Substitutions in a nanobody against an Immunity protein 35 domain-containing protein

The target, an Immunity protein 35 domain-containing protein from Bacteroidota: MITVEQARDIALAELARALPKYDFVLLDDETVTMPYGWIFWYNTRKYLETGDIMASTPGNAPFVVERSDGRIHYLPTGVPFPEALRKVERIIEAR

The starting nanobody, numbered sequentially like the target: QVQLVESGGGLVQPGRSLRLSCAASGYIFELLQFAWYRQAPGKQRELVASILRKGRTAYADSVKGRFTISRDNGKNTVYLQMNSLKPEDTAVYYCNVRSYDYWGQGTQVTVSS

This is the structural model for those sequences.
């Protein structure tokens, strides 16, 4: 089991590893706590700091960090959000 | 499953107001971020306003001070209050779940004298 602070550190490392082209930051106020982990949202630092809608990027897939071991699951943006979430939840439940 | 249904569009004179609604069915409304887009004939669809889960908003410069996006989680509805309407606001307005290919059908707003 990991803490929310450990999950946040994992999420930050993932942004740096997978998405280094943009200056992405976590939208901490948007983090969703679930029984199985946390859903992290992110966008550009400029968007977070200024509220400038034109600085925001579309299509940013949120991701779950699992409570049990910190495994990351992206919520694919090519399907409706409820479908993306159900797919990830089924994967987690099957483990 | 979430469905998005826009309403409230119409034909109005310059300077008037309209309030658009986007009704979302589904038990996960409070997990979603929403935006309003618009598309005028012959133009690209443009982002107009967005609202995050906790209510933080952002606006395109062209509508700042005139349009207000809001949400009512109890009614699963997103609103766009459009004041001081101008002919250049004429477009089909679409509600969208941010980051996702998940759109309503749109509602026509026409501002003309």
């Amino acid at each position: 089991m990991i803490t929310v602070e450990q999950a946040r550190d994992i999420a930050l490392a993932e942004l740096a590893r997978a998405l280094p082209k943009y200056d992405f930051v976590l939208l901490d106020d948007e983090t969703v706590t679930m029984p199985y982990g946390w859903i992290f949202w992110y966008n550009t630092r400029k968007y977070l700091e200024t509220g400038d809608i034109m600085a925001s990027t579309p299509g940013n897939a949120p991701f779950v960090v699992e409570r049990s071991d910190g495994r990351i699951h992206y919520l694919p943006t090519g399907v409706p959000f409820p479908e993306a979430l159900r797919k990830v939840e089924r994967i987690i439940e099957a483990r | 499953q979430v469905q998005l249904v826009e309403s409230g569009g119409g034909l109005v004179q310059p300077g008037r107001s309209l309030r658009l609604s986007c009704a979302a069915s589904g038990y996960i409304f409070e997990l979603l971020q929403f935006a309003w887009y618009r598309q005028a004939p012959g133009k690209q669809r443009e982002l107009v306003a967005s609202i995050l889960r906790k209510g933080r908003t952002a606006y395109a410069d062209s509508v700042k001070g005139r349009f207000t996006i809001s949400r009512d989680n109890g009614k699963n509805t997103v609103y766009l209050q459009m004041n001081s309407l101008k002919p250049e606001d004429t477009a089909v307005y679409y509600c969208n779940v941010r980051s996702y290919d998940y759109w309503g059908q749109g509602t026509q707003v026409t501002v003309s004298s």

Every structure and binding outcome here comes from computation rather than measurement.

Design 1. For the binder carrying isoleucine in place of Leu32 and phenylalanine in place of Leu52, predicted association is disfavored relative to the starting design. Leu32 in CDR1 lies against target Phe81, and Leu52 in CDR2 against target Glu30. The variant cannot be placed reliably, so neither substitution can be singled out. The starting design remains the running best.

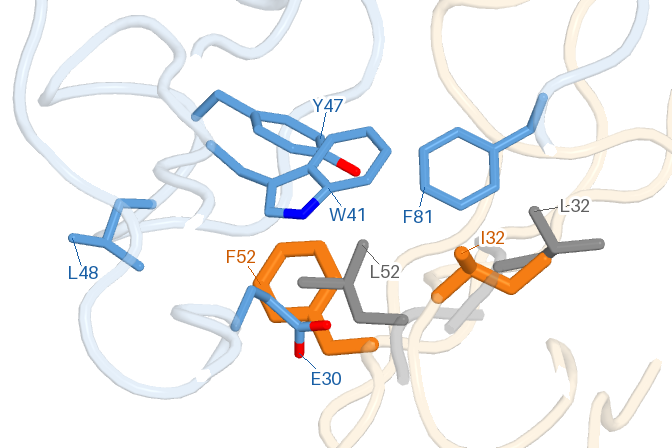
Isoleucine in place of Leu32 and phenylalanine in place of Leu52 near target Glu30, Tyr47 and Phe81, with old side chains gray, new ones orange and target residues blue. Only one of the repeated predictions is pictured each time, with dashes for its possible hydrogen bonds; only those that persist from model to model count as bonds in the text.

Design 2. Arginine in place of Ile28, with glutamine in place of Leu52, appears to impair binding in the prediction. Ile28 in CDR1 covers target Phe81 and Pro82, a nonpolar patch that may suit a charge poorly. Position 52 also becomes polar, however, and no dependable model separates the two effects.

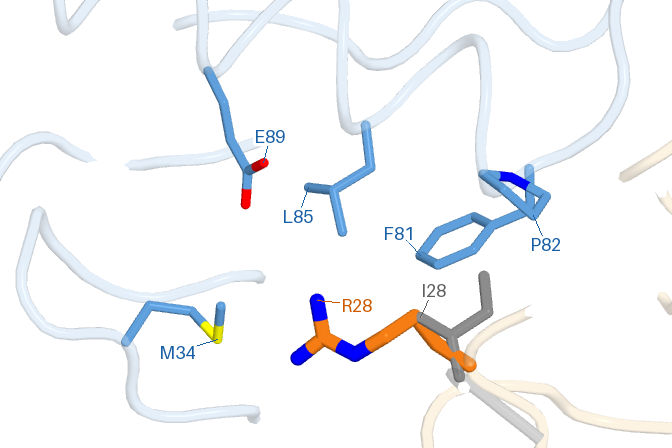
Arginine in place of Ile28, near target Met34, Phe81 and Pro82.

Design 3. Predicted affinity after putting leucine in place of Asp101 is sharply reduced. This CDR3 residue forms a backbone-to-backbone hydrogen bond with target Thr77. Leucine could in principle make the same bond, so that contact does not explain the loss, and the variant's position on the target is uncertain.

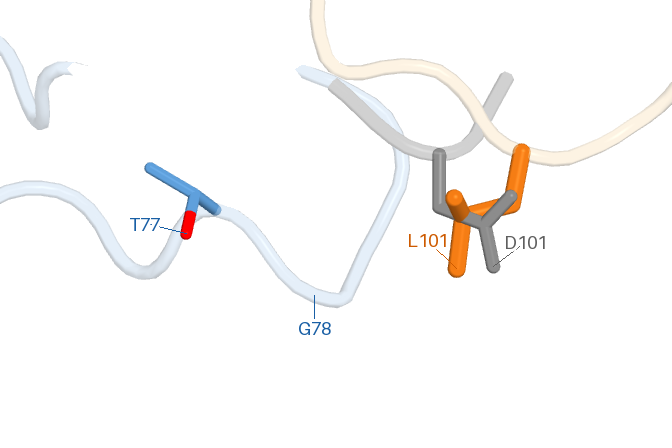
Leucine in place of Asp101, near target Thr77 and Gly78.

Design 4. The variant with leucine in place of Ser99 and alanine in place of Tyr100 is predicted to bind worse. In CDR3, Ser99 touches target Gly59 and hydrogen-bonds to the Asn60 backbone. Tyr100 rests against target Pro62, Thr77, Pro80 and Phe81 and bonds to the Leu75 backbone. Losing that ring is a plausible cost, though the substitutions come together and yield no trustworthy structure.

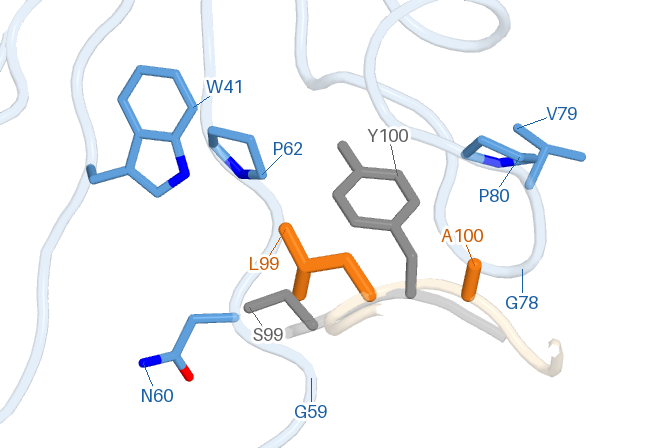
Leucine in place of Ser99 and alanine in place of Tyr100, near target Gly59, Asn60, Pro62 and Pro80.

Design 5. With threonine in place of Ile28 and phenylalanine in place of Leu52, predicted association is on par with the running best. Thr28 gives up steady contact with target Phe81 and Pro82, while Phe52 keeps target Glu30 and adds Tyr47. Elsewhere, binder Ser50 gains a hydrogen bond to target Tyr47 and binder Lys54 loses one to Glu30. Gains and losses may cancel, and the pair is not kept.

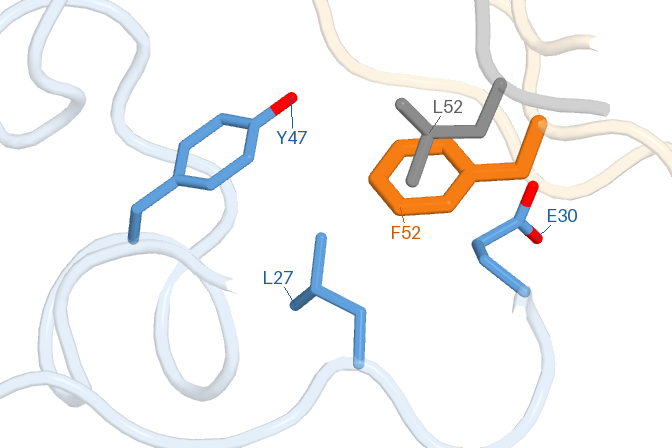
Phenylalanine in place of Leu52, near target Leu27, Glu30 and Tyr47.

Design 6. Aspartate in place of Ser99 appears to impair modelled binding. No reliable complex emerges, but serine sits close to the target backbone at Gly59 and Asn60. A carboxylate there would probably shed water without finding a compensating positive charge.

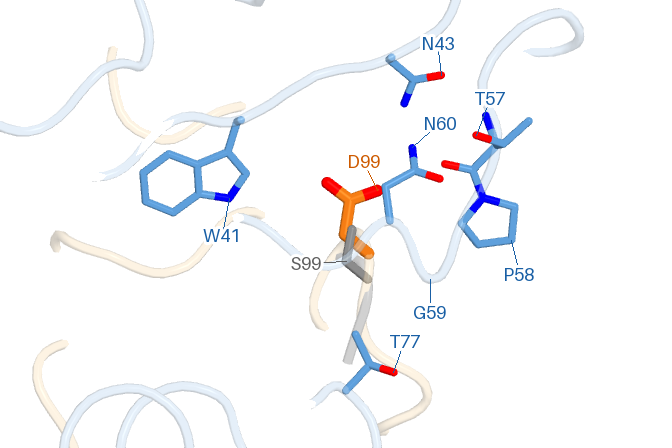
Aspartate in place of Ser99, near target Trp41, Gly59 and Asn60.

Design 7. Computed affinity with leucine in place of both Tyr59 and Ser99 is greatly reduced. Binder Tyr59 in CDR2 only grazes target Ile53, whereas Ser99 has a hydrogen bond to the target that a leucine side chain cannot supply. That casts suspicion on position 99, but the binding geometry is unresolved and either substitution could contribute.

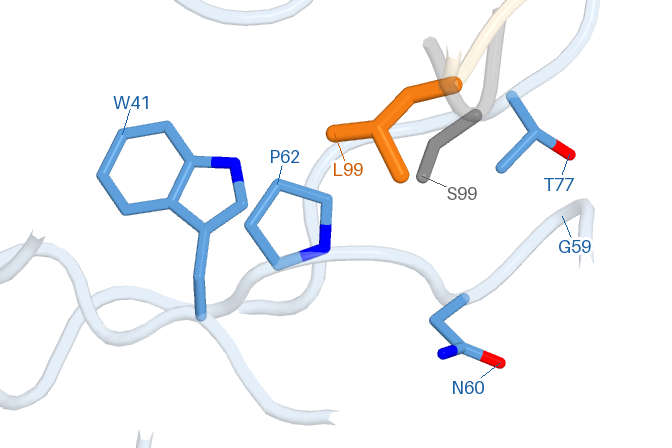
Leucine in place of Ser99, near target Trp41, Gly59 and Asn60.

Design 8. The variant with phenylalanine in place of both Arg56 and Tyr100 is expected to bind better. In CDR2, Arg56 touches target Leu48 and bonds to its backbone; Phe56 instead lies against target Tyr47 and Gly51. Phe100 loses the bond to the target's Leu75 backbone and the Pro80 contact, but nestles against Pro62, Leu75, Thr77 and Phe81. Binder Ser50 and Arg53 gain hydrogen bonds to target Tyr47 and the Asp29 backbone, respectively. Nonpolar rings seem to suit these surfaces, although credit cannot be divided. Both substitutions enter the running best.

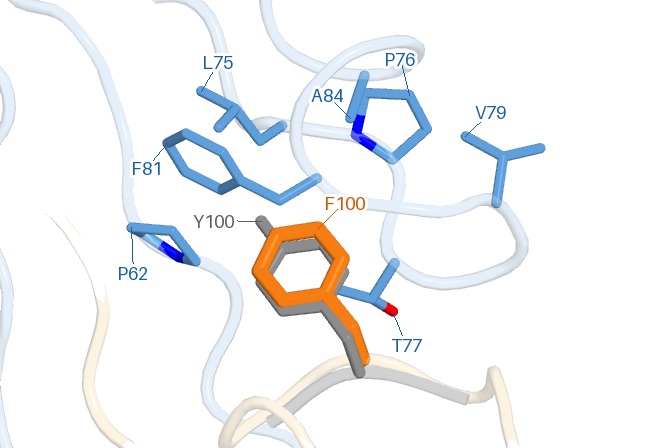
Phenylalanine in place of Tyr100, near target Pro62, Leu75, Thr77 and Phe81.

Design 9. For the binder carrying asparagine in place of Ser50 and valine in place of Phe56, computed association is less favorable than for the running best. Asn50 in CDR2 preserves the hydrogen bond to target Tyr47 and adds contact with Ile53. Val56 makes no lasting contact, suggesting that it is too short to replace the ring against target Tyr47 and Gly51.

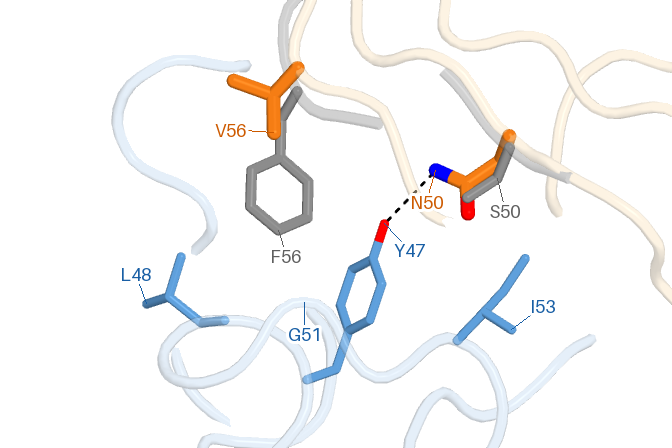
Asparagine in place of Ser50 and valine in place of Phe56, near target Tyr47, Gly51 and Ile53.

Design 10. Serine in place of Gln33, with aspartate in place of Ser99, appears to impair predicted binding severely. Gln33 in CDR1 hydrogen-bonds to target Glu30 and touches Trp41, a reach that serine probably lacks. Aspartate at 99 is already unfavorable alone, and without a credible structure the share due to Ser33 is unknown.

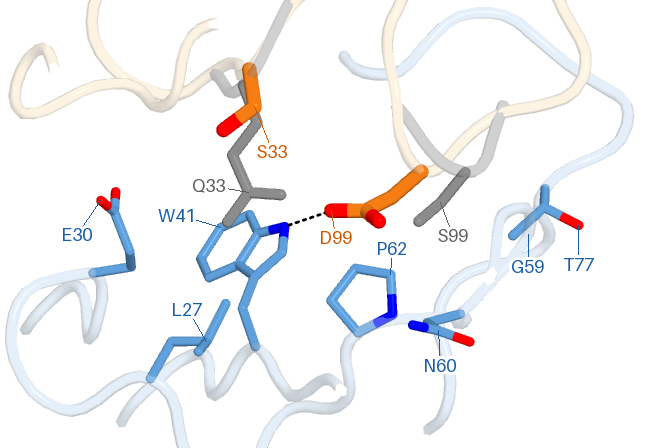
Serine in place of Gln33 and aspartate in place of Ser99, near target Glu30, Trp41 and Asn60.

Design 11. Modelled affinity with phenylalanine in place of Leu31 and tyrosine in place of Ser99 is improved. In CDR1, Leu31 touches only target Val32, while Phe31 spans Val32, Met34 and Phe81. Tyr99 gives up serine's bond to the target's Asn60 backbone, but spreads across Trp41, Pro58, Gly59 and Asn60 and hydrogen-bonds to Asn43. Both rings seem to fill space that the smaller residues leave open, and the pair joins the running best.

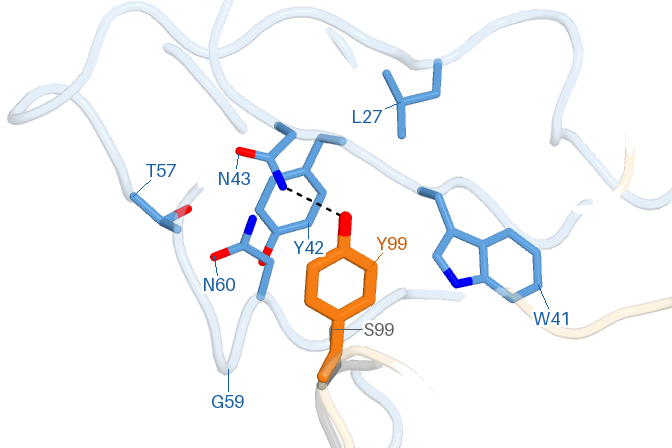
Tyrosine in place of Ser99, near target Trp41, Asn43, Gly59 and Asn60.

Design 12. The variant with histidine in place of Arg53 is predicted to bind worse. Arg53 in CDR2 bonds to the backbone of target Glu30 and Thr31 and lies along Glu30 and Val32. His53 engages only Glu30, and binder Phe31 loses target Met34. Arginine's length and multiple hydrogen-bond donors probably fit this acidic stretch better.

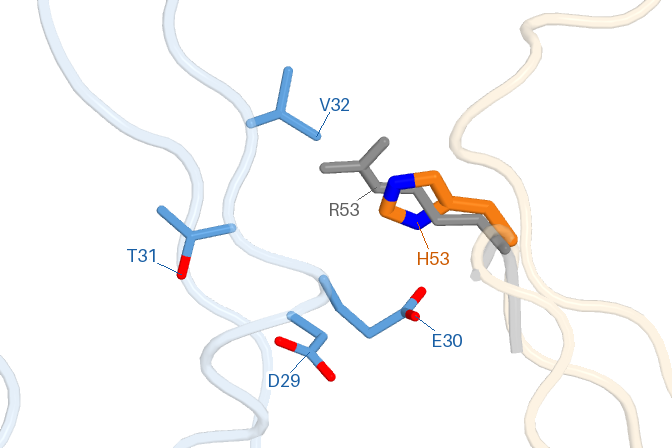
Histidine in place of Arg53, near target Asp29, Glu30, Thr31 and Val32.

Design 13. With phenylalanine in place of Leu52 and tyrosine in place of Asp101, predicted association is disfavored relative to the running best. Phe52 again adds target Tyr47. Tyr101 keeps the backbone bond with target Thr77 and both touches and hydrogen-bonds to Gly59. Contacts shift elsewhere, with gains at target Phe81 and Ala84 and losses at Met34, Pro80 and Pro82. These changes offer no clear explanation for the decline.

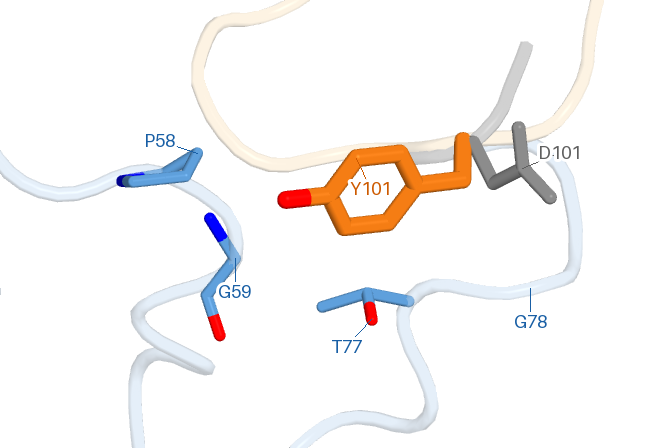
Tyrosine in place of Asp101, near target Gly59 and Thr77.

Design 14. Lysine in place of Ser50, with aspartate in place of Tyr99, appears to weaken computed binding greatly. Lysine puts a long, charged chain where a small hydroxyl bonds to target Tyr47. Aspartate removes the ring lying against target Trp41 and Pro58. Either could be costly, and no arrangement of the complex is convincing.

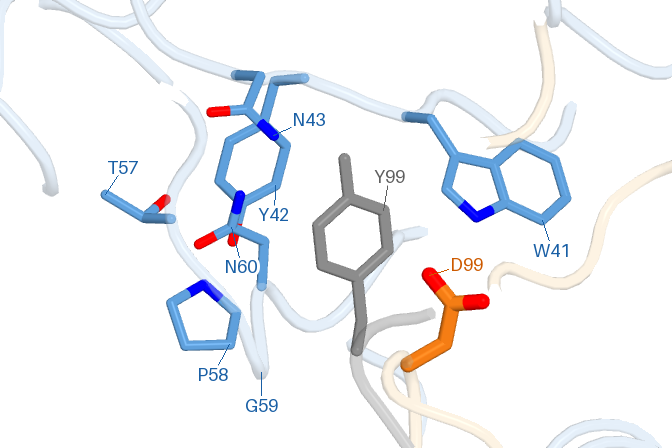
Aspartate in place of Tyr99, near target Trp41, Asn43 and Pro58.

Design 15. Predicted affinity with tyrosine in place of Phe31 and arginine in place of Tyr99 is much reduced. Tyr31 would bring a hydroxyl to the nonpolar patch of target Val32, Met34 and Phe81, and Arg99 a charge to the site beside target Trp41. Both may be mismatches, but the complex is too uncertain to tell.

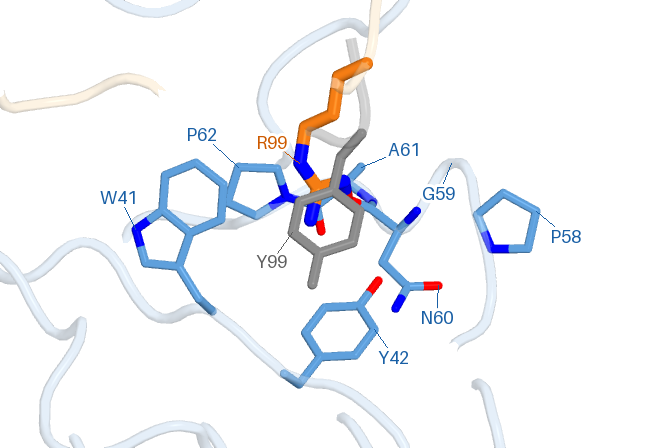
Arginine in place of Tyr99, near target Trp41, Pro58 and Asn60.

Design 16. The variant with tyrosine in place of both Arg53 and Arg98 is expected to bind worse. Tyr53 retains only the bond from its own backbone to target Glu30. In CDR3, Tyr98 trades a bond to the target's Thr57 backbone for one to Ser56 and contact with Pro58. Binder Tyr59 gains backbone bonds with target Gly51 and Ile53. As with histidine, losing the Arg53 network is the likelier cost.

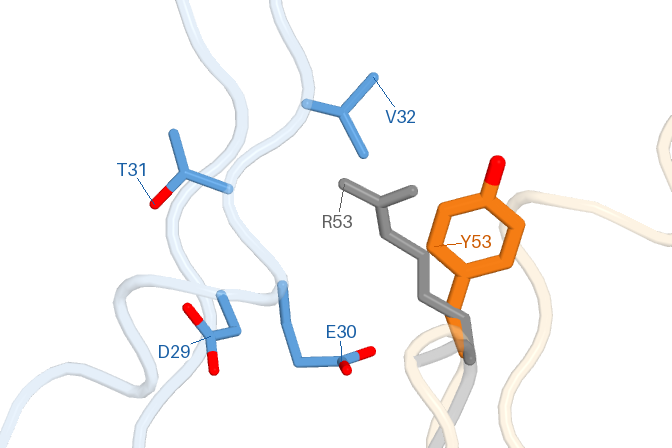
Tyrosine in place of Arg53, near target Glu30, Thr31 and Val32.

Design 17. For the binder carrying phenylalanine in place of Gln33 and isoleucine in place of Phe56, predicted association is strongly disfavored. Phe33 cannot reproduce glutamine's hydrogen bond to target Glu30, and Ile56 lacks the flat face that covers target Tyr47, Leu48 and Gly51. The variant finds no well-defined placement, so both explanations are tentative.

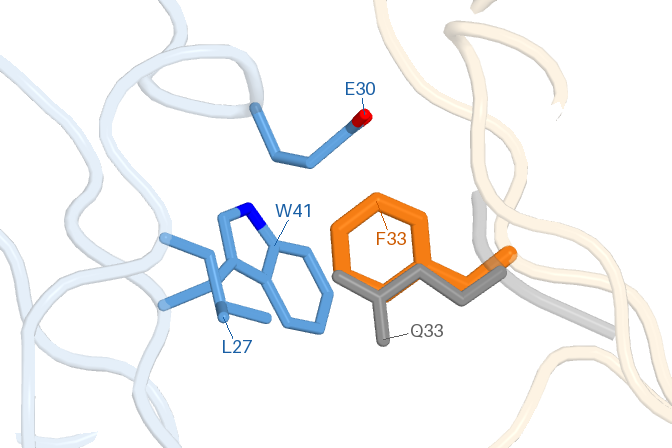
Phenylalanine in place of Gln33, near target Leu27, Glu30 and Trp41.

Design 18. Arginine in place of Tyr59 appears to have essentially no effect on modelled binding. Both residues merely brush target Gly51 and Ile53, which suggests that this side chain contributes little at the interface edge. The running best keeps tyrosine.

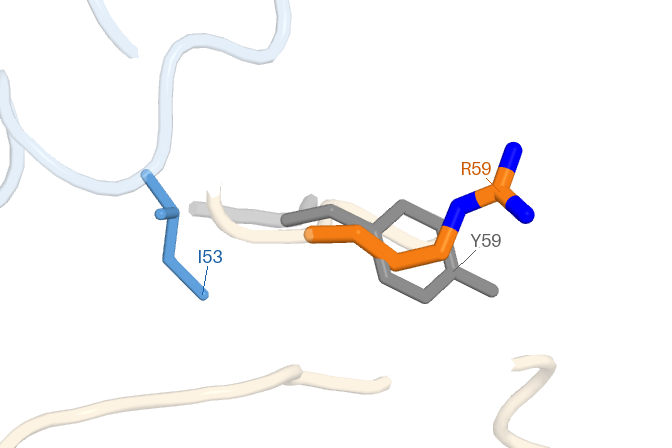
Arginine in place of Tyr59, near target Ile53.

Design 19. Computed affinity with methionine in place of Leu52 is improved. Leucine touches only target Glu30, whereas methionine also reaches Leu27 and Tyr47, although binder Gln33 loses target Trp41. Phenylalanine also reaches Tyr47, without a net gain in its pairings, so the advantage may lie in a flexible, nonpolar chain that extends to Leu27. The substitution is kept.

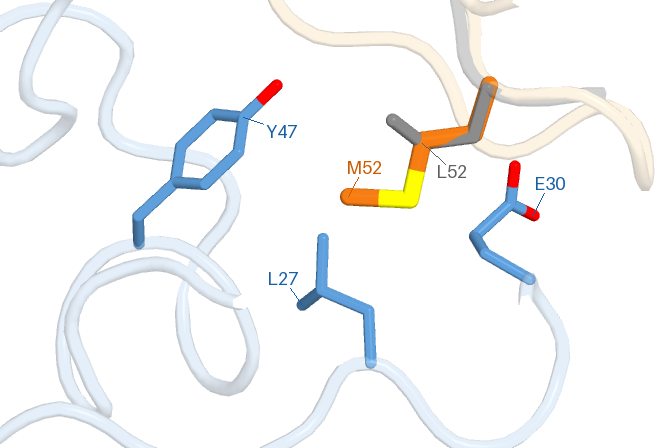
Methionine in place of Leu52, near target Leu27, Glu30 and Tyr47.

Design 19 is the best overall, carrying Phe31, Met52, Phe56, Tyr99 and Phe100. It is predicted to bind far better than the starting nanobody, with moderate confidence in the modelled interface.

Its sequence: QVQLVESGGGLVQPGRSLRLSCAASGYIFEFLQFAWYRQAPGKQRELVASIMRKGFTAYADSVKGRFTISRDNGKNTVYLQMNSLKPEDTAVYYCNVRYFDYWGQGTQVTVSS

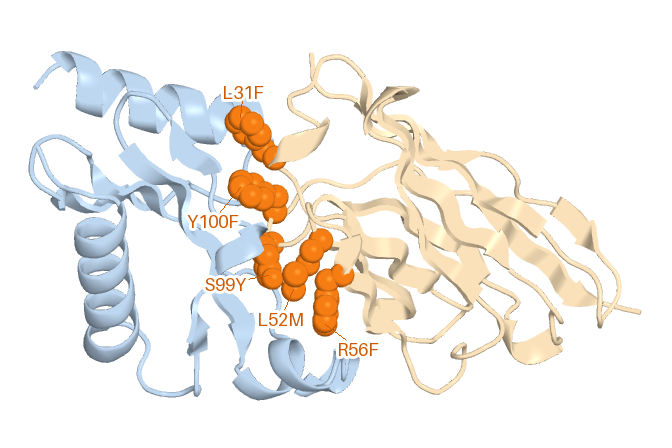
The final complex, with the target pale blue, the binder pale orange and side chains that differ from the start as orange spheres.

The predictions favor aromatic rings on the target's nonpolar surfaces: binder Phe31 against target Val32, Met34 and Phe81; Phe56 beside target Gly51; and Phe100 among target Trp41, Pro62, Leu75, Thr77 and Phe81. Binder position 99 suits tyrosine, which combines a ring against target Trp41 with a hydrogen bond to Asn43. These rings arrive in pairs, so their individual worth is uncertain. Only methionine at 52 shows a gain in isolation.

The predictions also favor keeping binder Arg53 along target Asp29 to Val32, Gln33 beside target Glu30, Ser50 bonded to target Tyr47, and Asp101 at the backbone pairing with target Thr77. They disfavor aspartate at binder position 99, histidine at 53 and leucine at 101. On evidence from paired substitutions, they also argue against leucine or arginine at 99, tyrosine at 53, alanine at 100, and valine or isoleucine at 56.